# An antibody Fv against a stress-response A/B barrel protein

The binder covers a largely helical face of a stress-response A/B barrel domain-containing protein from *Sorangium cellulosum*. On this surface, a helix bearing acidic side chains leads into an arginine-rich loop and then a strand with an exposed isoleucine.

Target sequence: MISNQPTVDDKQIERLPMTTPTQLQILQATLAKIGPEAFTAEDYNPGLIRHIVLFQYAPDATAEQRGQVVERFLALEDACRRKSGARYLISIETGVQTSGEGADKGLNQGFIVTLKSEGDRNHYVGTPVVVDPAYYDPAHQAYKDFIKPLVSNVLVFDFPVEQQTYLRATPA

Starting Fv: VH: QVQLQQSGPELVKPGVSVKISCKASGYTFTFYAIYWVKQRPGQGLEWIGWIYPVNGNTKYNEKFKGKATLTADTSSSTASMQLSSLTSEDSAVYFCARFAPRQGLYWGQGTSVTVSS VL: DIVLTQSPASLAVSLGQRATISCRASESVSNILNDYLNWYQQKPGQPPKLLIYRATNLASGIPARFSGSGSRTDFTLTINPVEADDVATYYCQQDWTLPFTFGSGTKLEIK

In silico complex, binder last:
């Protein structure tokens, strides 16, 4: 599991509205309303989603261990399958940090996972939203367990592709 | 120089079990799945299953559930397949292969199993 | 299970000519970016050898006279020009969905 569940005290979240839900809370409410089968179905809210994951390697992660973090992430494209055996990840892209703008926040390895629906994203990500193992991807969970000692910080940004500048749509 | 060195030919009687080994070298054994494939003359190639050596996770073709058991020993970089309750239908050449994304399968040399009375 | 139908089952081609081998999948093996169909060459007594991965990509060390084309359900392996070393059986294989499946093979001979 790559997503972080916030653990904040009042000093860290000072003046946040008490009625404004987090994305975690929104997704948990949806899951409770429609159930885990519908929430993780491959046809739940179709449309391309970019799942962006940025890592900061642990200070003691060796070059070999960093190579394993990358290679095993890329292997998820094949390993992540529905119970039917069908693939559902569209692609995985990765690269090292090369920005010199001083805005990297210590994140030094990036990944972009492309998915075709919100249901595929929910199945892939699993916890903390989908906690029942019958409804999340065991290969991705094994990957999260593997990287836990090798990564000291993670940023996750998920967005549905709502707008784009290229002139031709990518076929669905 | 990826290499998958399989154990030698087996001539066995019906009803026994056989274990085929596949020793990997030239790459990091835990990075990639090991696939197993059966080839009989005139019957083509059949995928038996895969194993991820890092955690021992397996997936089997339903046709081979109960027939094949896949294991991996990360300390010796060796994947193994046990075939149980052998019959003449199990006479074939069996391959191990390493799967890598965007590179497909790299195959071992094959192990001939002959089941005869 | 995805059935891969290869044609022809055997093919005799003169040296220097073009050989074309077809593989048709019973259902699509593609997403919007990738075609999960591979081609292998197998010579007698040897394991299969990867020629083409993801429908069109030439594997490392394979001569440029091998090429792949197609998408979704219809795929083609082309050998041009055919050389004596190409006498072998050719298999398509899908890794789109489990179980992985292979075509029945096409035997290439020199006439």
């Amino acid at each position: 599991m790559i997503s972080n569940q916030p653990t904040v005290d009042d000093k860290q979240i000072e003046r946040l509205p008490m009625t404004t839900p987090t994305q975690l809370q929104i997704l948990q409410a949806t899951l409770a309303k429609i159930g885990p089968e519908a929430f993780t179905a491959e046809d739940y809210n179709p449309g391309l989603i970019r799942h962006i994951v940025l890592f900061q390697y642990a200070p003691d992660a060796t070059a070999e261990q960093r190579g394993q973090v990358v290679e095993r992430f890329l292997a998820l494209e094949d390993a992540c399958r529905r119970k039917s055996g069908a693939r559902y990840l569209i692609s995985i892209e990765t690269g090292v940090q090369t920005s010199g703008e001083g805005a990297d926040k210590g994140l030094n390895q990036g990944f972009i996972v492309t998915l075709k629906s919100e249901g595929d994203r929910n199945h892939y990500v699993g916890t903390p939203v989908v906690v029942d193992p019958a409804y999340y991807d065991p290969a991705h969970q094994a990957y999260k367990d593997f990287i836990k000692p090798l990564v000291s910080n993670v940023l996750v940004f998920d967005f549905p592709v709502e707008q784009q500048t290229y002139l031709r749509a990518t076929p669905a | 120089q990826v290499q998958l060195q399989q154990s030698g030919p087996e001539l066995v009687k019906p009803g026994v079990s056989v274990k085929i080994s596949c020793k990997a070298s030239g790459y990091t054994f835990t990075f990639y799945a090991i696939y197993w494939v059966k080839q009989r003359p005139g019957q083509g190639l059949e995928w038996i299953g895969w194993i991820y050596p890092v955690n021992g996770n397996t997936k089997y073709n339903e046709k081979f559930k109960g027939k094949a058991t896949l294991t991996a020993d990360t300390s010796s970089s060796t994947a193994s397949m046990q075939l149980s309750s052998l019959t003449s239908e199990d006479s074939a050449v069996y391959f191990c292969a390493r799967f890598a994304p965007r590179q497909g399968l790299y195959w071992g040399q094959g192990t001939s199993v002959t089941v005869s009375s | 299970d995805i059935v891969l139908t290869q044609s022809p089952a055997s093919l005799a081609v003169s040296l220097g000519q073009r050989a074309t081998i077809s593989c048709r999948a019973s259902e699509s093996v593609s997403n919007i970016l990738n075609d999960y169909l591979n081609w292998y060459q197998q010579k007698p007594g040897q394991p299969p050898k990867l020629l083409i991965y993801r429908a069109t990509n030439l594997a490392s060390g394979i001569p440029a006279r091998f090429s792949g084309s197609g998408s979704r359900t219809d795929f083609t392996l082309t050998i041009n020009p055919v050389e004596a070393d190409d006498v072998a059986t050719y298999y398509c294989q899908q890794d789109w969905t489990l179980p992985f499946t292979f075509g029945s093979g096409t035997k290439l001979e020199i006439k």

All structures and outcomes described here are computed, and none is confirmed by experiment. Binder residues carry the prefix HC (heavy chain) or LC (light chain), and unprefixed residues belong to the target. Numbering is sequential along each chain. Each variant is built on and compared with the incumbent, the best design so far.

## 1. LC Y36→L

The predicted consequence of LC Y36→L is greatly weakened binding. In CDR-L1, the tyrosine hydrogen-bonds to E77 and rests against both E77 and R87. Leucine has neither the hydroxyl nor the broad ring, which probably matters between these charged side chains. The variant cannot be placed reliably on the target, so its contacts are unknown.

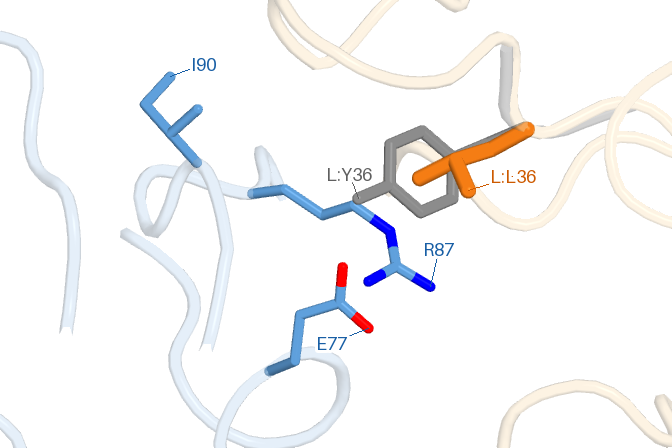
LC Y36→L, laid onto the earlier design's pose near E77, R87 and I90, with the old side chain gray, the new one orange and target residues blue. Only one of the repeated predictions is pictured each time, with dashes for its possible hydrogen bonds; some don't hold up in repeat predictions, and the text doesn't count them.

## 2. LC I32→T

LC I32→T is predicted to be neutral for binding. This CDR-L1 isoleucine lies against the hydrophobic L48 and I90, whereas threonine only grazes I90. The lost packing appears dispensable, but with no gain the starting design remains the incumbent.

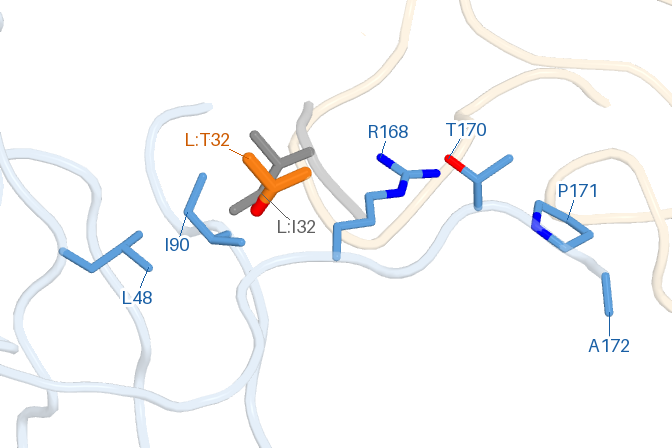
LC I32→T near L48, I90 and P171.

## 3. HC F99→H

Given HC F99→H, the model would expect essentially unaltered binding. The CDR-H3 phenylalanine sits against D78, and histidine keeps that contact while adding a hydrogen bond to it. A polar ring suits a carboxylate in principle, but the bond brings no evident advantage, and phenylalanine stays.

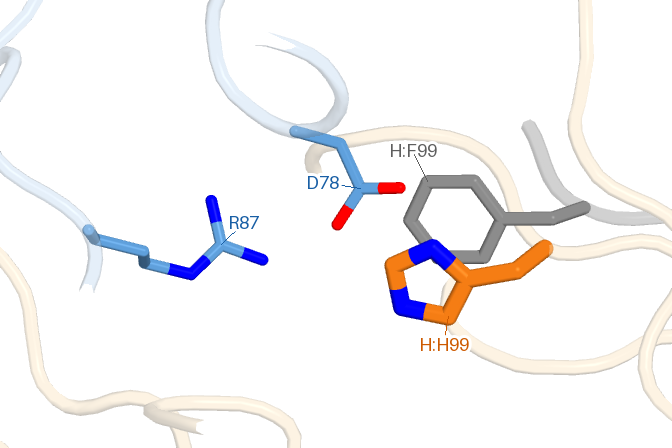
HC F99→H with D78 and R87.

## 4. LC L98→I

The LC L98→I variant, modelled in complex with the target, is seemingly no different as a binder. In CDR-L3, leucine contacts R81 and G85 and forms a backbone hydrogen bond with G85. Isoleucine retains only the G85 packing, and LC T97 also loses its bond to G85. A new bond from HC K59 to the K83 backbone may compensate. The substitution is not kept.

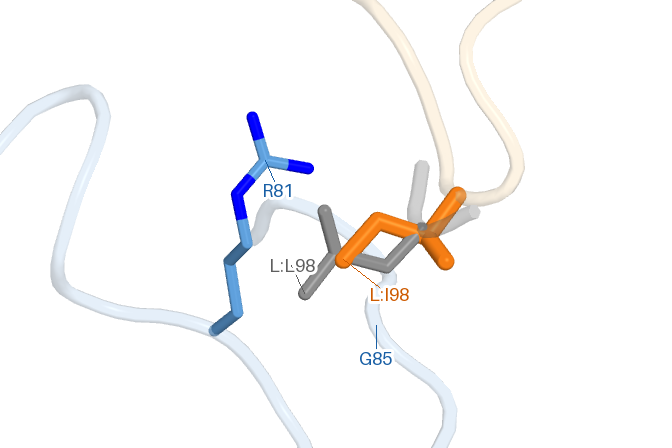
LC L98→I beside R81 and G85.

## 5. LC N34→G

The LC N34→G variant is likely to bind far less avidly than the incumbent. The asparagine only brushes E77 and I90, yet without it no dependable complex emerges. Such light contacts do not explain the loss; glycine may loosen CDR-L1, which presents several interface residues.

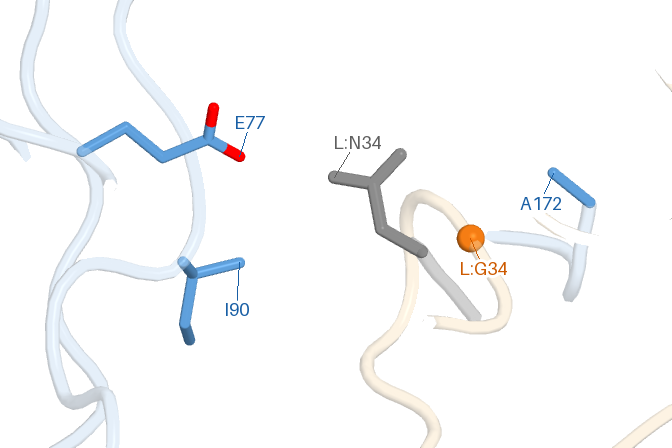
LC N34→G near E77 and I90.

## 6. LC F100→S

The predicted consequence of LC F100→S is greatly strengthened binding. The CDR-L3 phenylalanine leans on R81, while serine makes no persistent target contact. Elsewhere, HC Y32 gains contact with A75, HC K59 bonds to the K83 backbone, and LC D95 is no longer close to the like-charged D78. These changes come at the cost of the bond from HC Y35 to D78 and the packing of LC Y36 against E77.

Removing the ring plausibly lets the interface settle more comfortably around R81. This variant becomes the incumbent.

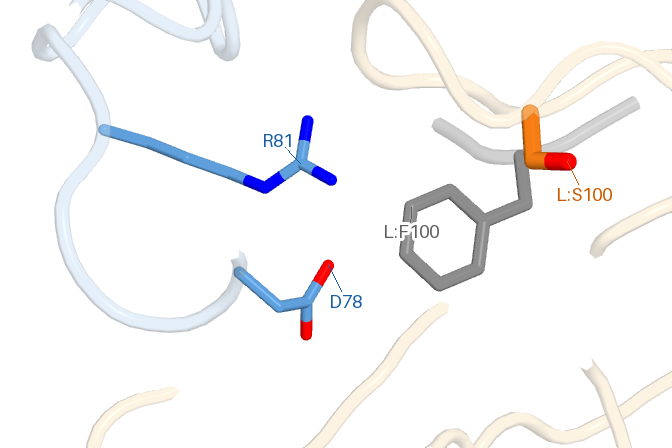
LC F100→S with D78 and R81.

## 7. LC N31→L, LC I32→M and LC L98→F

Together, LC N31→L, LC I32→M and LC L98→F are predicted to be neutral for binding. LC L31 exchanges a hydrogen bond to the I90 backbone for broader packing across R87, Y88, I90 and K116. LC M32 keeps I90 and trades L48 for P171. LC F98 still touches R81 and G85 but lacks the backbone bond to G85.

LC D95 gains a salt bridge with R81, although it again approaches D78, and LC W96 and LC T97 each lose a bond to the target loop. Gains and losses may cancel, and none of the substitutions is retained.

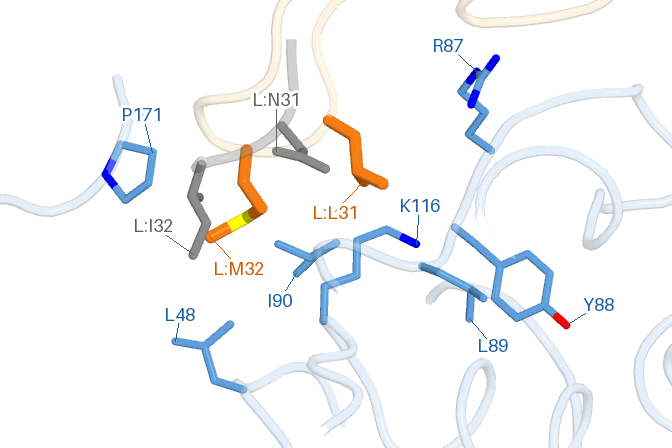
LC N31→L and LC I32→M among L48, R87, Y88, I90, K116 and P171.

## 8. LC N34→K, LC Y36→M and LC D95→E

Given LC N34→K, LC Y36→M and LC D95→E, the model would expect severely diminished binding. In the incumbent, LC N34 bonds to the I90 backbone, LC Y36 bonds to E77 and touches R87, and LC D95 forms a salt bridge with R87 alongside backbone bonds to R81 and R87. The variant has no trustworthy binding geometry. No single substitution can be blamed, although both CDR-L1 positions have already proved sensitive on their own.

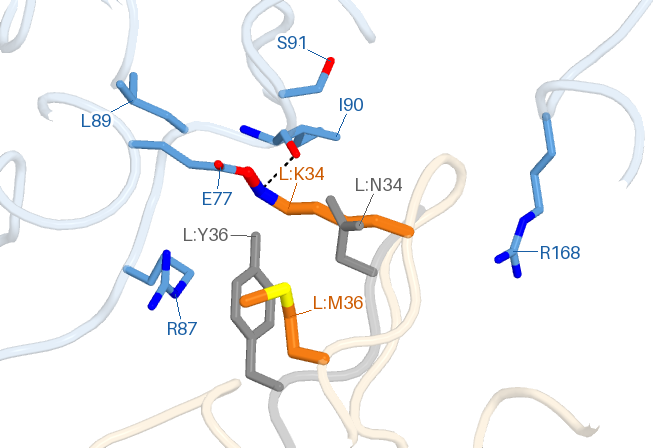
LC N34→K and LC Y36→M near E77, R87 and I90.

## 9. HC F99→S

Modelled with the target, the HC F99→S variant is seemingly a stronger binder. Serine replaces the ring's packing against D78 with a hydrogen bond. HC P101 now reaches D78 too, and HC K59 shifts its bond from the backbone of K83 to that of R82, although LC D95 moves close to D78.

Histidine also bonded to D78, without benefit in the starting design, so the advantage may lie in combining a donor with small size. The variant becomes the incumbent.

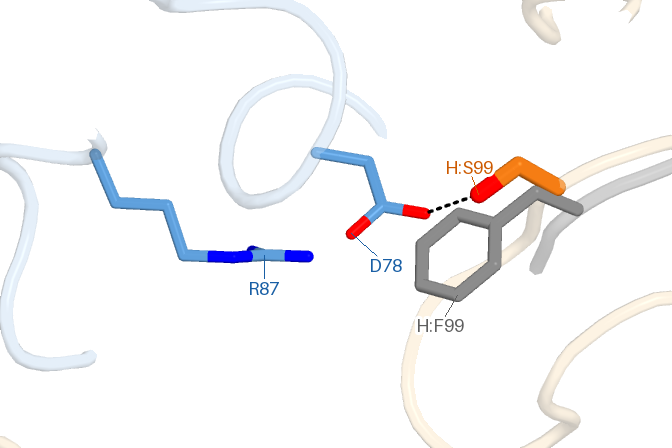
HC F99→S with D78 and R87.

## 10. LC L33→V

The LC L33→V variant is likely to bind about as well as the incumbent. Both side chains touch I90, and neighbouring LC N34 gains a hydrogen bond to E77. The shorter hydrophobic residue seems sufficient here, but offers no improvement, so leucine stays.

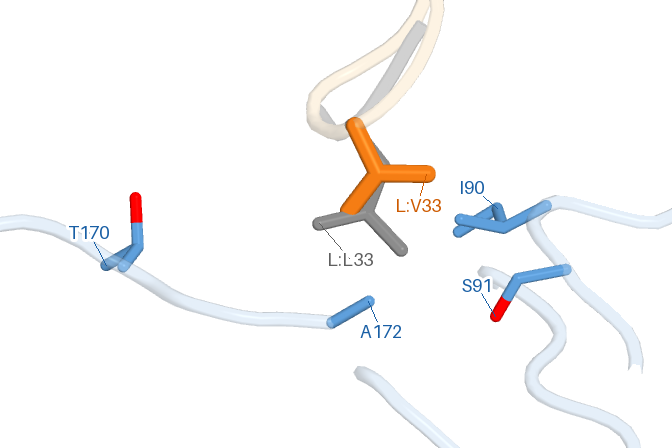
LC L33→V beside I90 and S91.

## 11. HC N57→D, HC S99→F and LC L33→I

The predicted consequence of HC N57→D, HC S99→F and LC L33→I is weakened binding. In CDR-H2, HC D57 loses the asparagine's marginal contact with P138, while LC I33 preserves the contact with I90. HC F99 rests against D78 without a hydrogen bond, and the contacts from HC P101 to D78, HC K59 to R82 and HC Y52 to A139 disappear. Reversing the previous gain is a plausible cause, although the other substitutions may contribute.

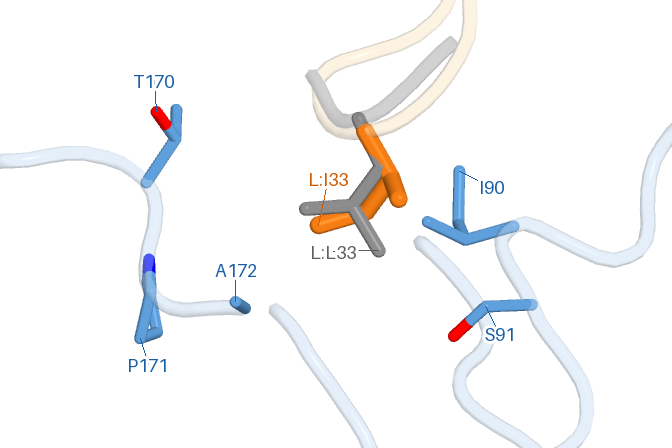
LC L33→I near I90, S91 and P171.

## 12. LC W96→Y

LC W96→Y is predicted to be neutral for binding. This CDR-L3 residue keeps its backbone bond to R81, while the tryptophan's packing against R87 gives way to a bond between the two backbones. Reliance on the main chain may explain why either ring serves. The incumbent is unchanged.

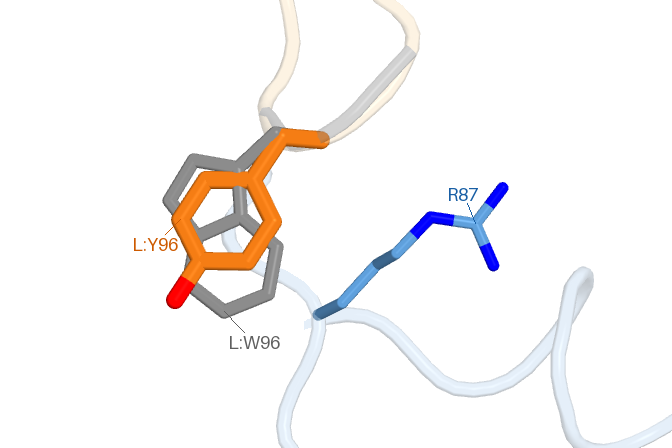
LC W96→Y beside R87.

## 13. HC Y35→N, HC V54→A and LC W96→Y

Given HC Y35→N, HC V54→A and LC W96→Y, the model would expect improved binding. HC N35 gives up the tyrosine's faint contact with R81. HC A54 only skims R72 and A142, where valine lay against R72, and LC Y96 behaves as before. HC W50 now reaches R81 and HC N55 bonds to the P138 backbone, while LC D95 loses a salt bridge with R81.

Since LC W96→Y alone was neutral, the gain probably involves one or both smaller HC residues, perhaps by letting CDR-H2 approach more closely. All three substitutions enter the new incumbent.

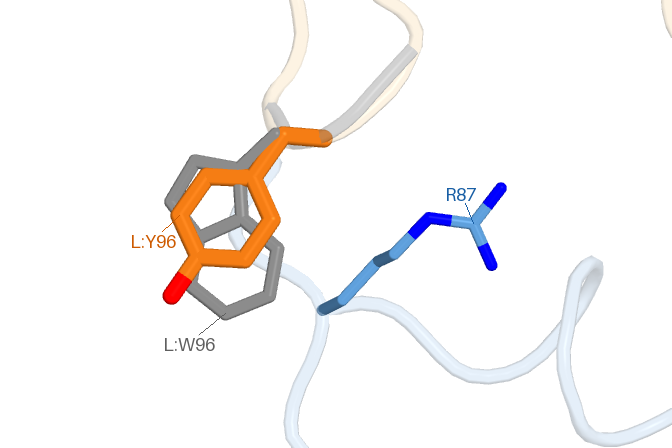
LC W96→Y next to R87.

## 14. HC Y52→W

The HC Y52→W variant is seemingly a weaker binder in the modelled complex. The CDR-H2 tyrosine spans A79 and A139, whereas tryptophan lies against D78 and A79. Contacts from HC W50 to A79, HC N55 to P138 and HC P101 to D78 are lost, despite some new CDR-L3 packing. The larger ring appears to displace its neighbours, and tyrosine is retained.

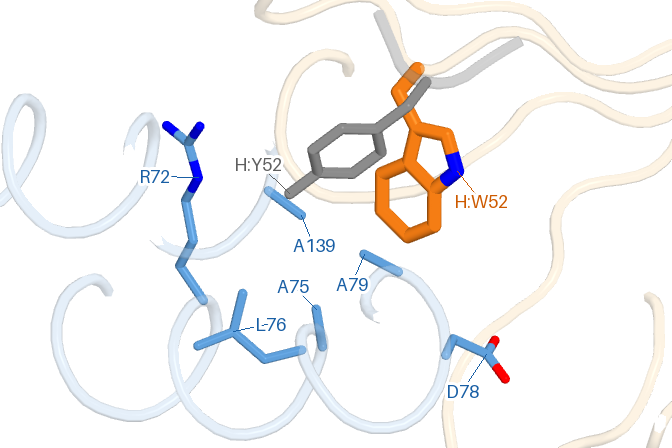
HC Y52→W among A75, D78, A79 and A139.

## 15. LC D95→I, LC Y96→T and LC L98→I

The variant with LC D95→I, LC Y96→T and LC L98→I is likely to bind far less avidly than the incumbent. LC I95 removes the like-charge pairing with D78, but also the salt bridge with R87. All three positions lose their contacts with R81, and the bonds from LC T97 and LC L98 to the target loop vanish, although backbone bonds to R87 survive.

Three β-branched replacements may distort CDR-L3. LC L98→I was tolerated in the starting design, which points to the other substitutions or the combination.

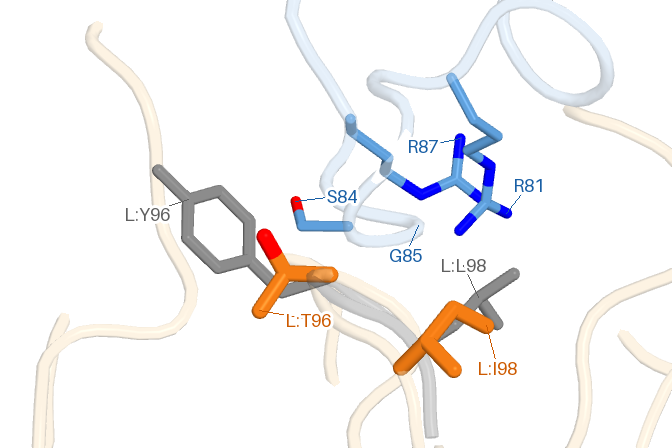
LC Y96→T and LC L98→I near R81, G85 and R87.

## 16. HC W50→P, HC S99→D and LC L33→R

The predicted consequence of HC W50→P, HC S99→D and LC L33→R is weakened binding. Proline loses the tryptophan's contacts with A79 and R81, and HC D99 places a negative charge beside D78 where serine offered a hydrogen bond. LC R33 keeps I90 and exchanges P171 for S91. CDR-H2 also releases R82, P138 and A139. Lost aromatic packing and charge repulsion are both credible causes, but cannot be separated.

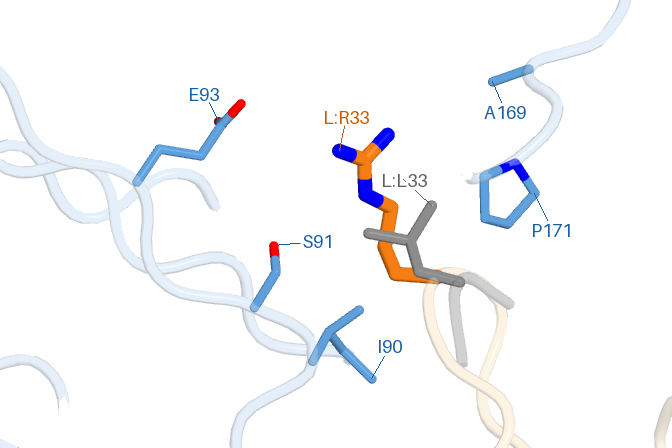
LC L33→R near I90, S91 and P171.

## 17. HC Y32→V

HC Y32→V is predicted to be unfavorable for binding. The CDR-H1 tyrosine hydrogen-bonds to E71 and lies across E71 and A75, while valine makes no lasting contact. HC W50 and HC Y52 gain contacts with D78, but the HC loses its hold on P138, A139 and F146. The tyrosine's reach and hydroxyl probably help secure this end of the interface, and it stays.

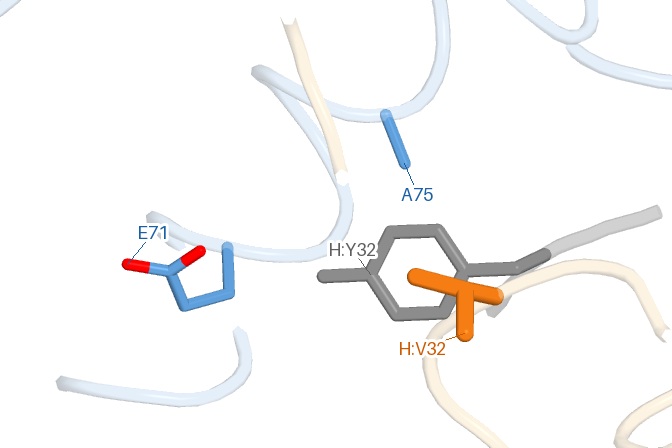
HC Y32→V with E71 and A75.

## The final design and what the target favors

The best design is variant 13, which carries HC Y35→N, HC V54→A, HC F99→S, LC W96→Y and LC F100→S. Its interface is modelled with confidence, and its predicted binding is far stronger than that of the starting design.

Final Fv: VH: QVQLQQSGPELVKPGVSVKISCKASGYTFTFYAINWVKQRPGQGLEWIGWIYPANGNTKYNEKFKGKATLTADTSSSTASMQLSSLTSEDSAVYFCARSAPRQGLYWGQGTSVTVSS VL: DIVLTQSPASLAVSLGQRATISCRASESVSNILNDYLNWYQQKPGQPPKLLIYRATNLASGIPARFSGSGSRTDFTLTINPVEADDVATYYCQQDYTLPSTFGSGTKLEIK

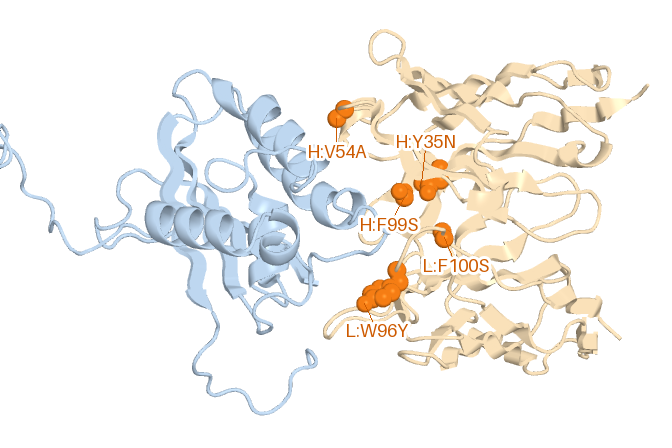
The final complex, with the target pale blue, the binder pale orange and side chains that differ from the start as orange spheres.

Along the acidic helix, the predictions favor hydrogen-bond donors: tyrosine at HC 32 for E71, tyrosine at LC 36 for E77, and a small serine at HC 99 for D78. LC R54 adds a salt bridge with E77, although it is never varied. Around A79, the favored aromatic pair is HC W50 and HC Y52.

At the loop from R81 to R87, the predictions favor an intact network of backbone bonds from LC 95 to LC 98, with LC D95 facing R87, although that aspartate is only tested in combination. LC N34 is best preserved, while the contacts of LC 32 and LC 33 with I90 tolerate variation.

Less bulk is favored at LC 100, and probably at HC 35 or HC 54. The changes to avoid are aliphatic replacements for HC Y32 or LC Y36, glycine at LC 34, tryptophan at HC 52, extensive remodelling of CDR-L3 and, more tentatively, an acid at HC 99.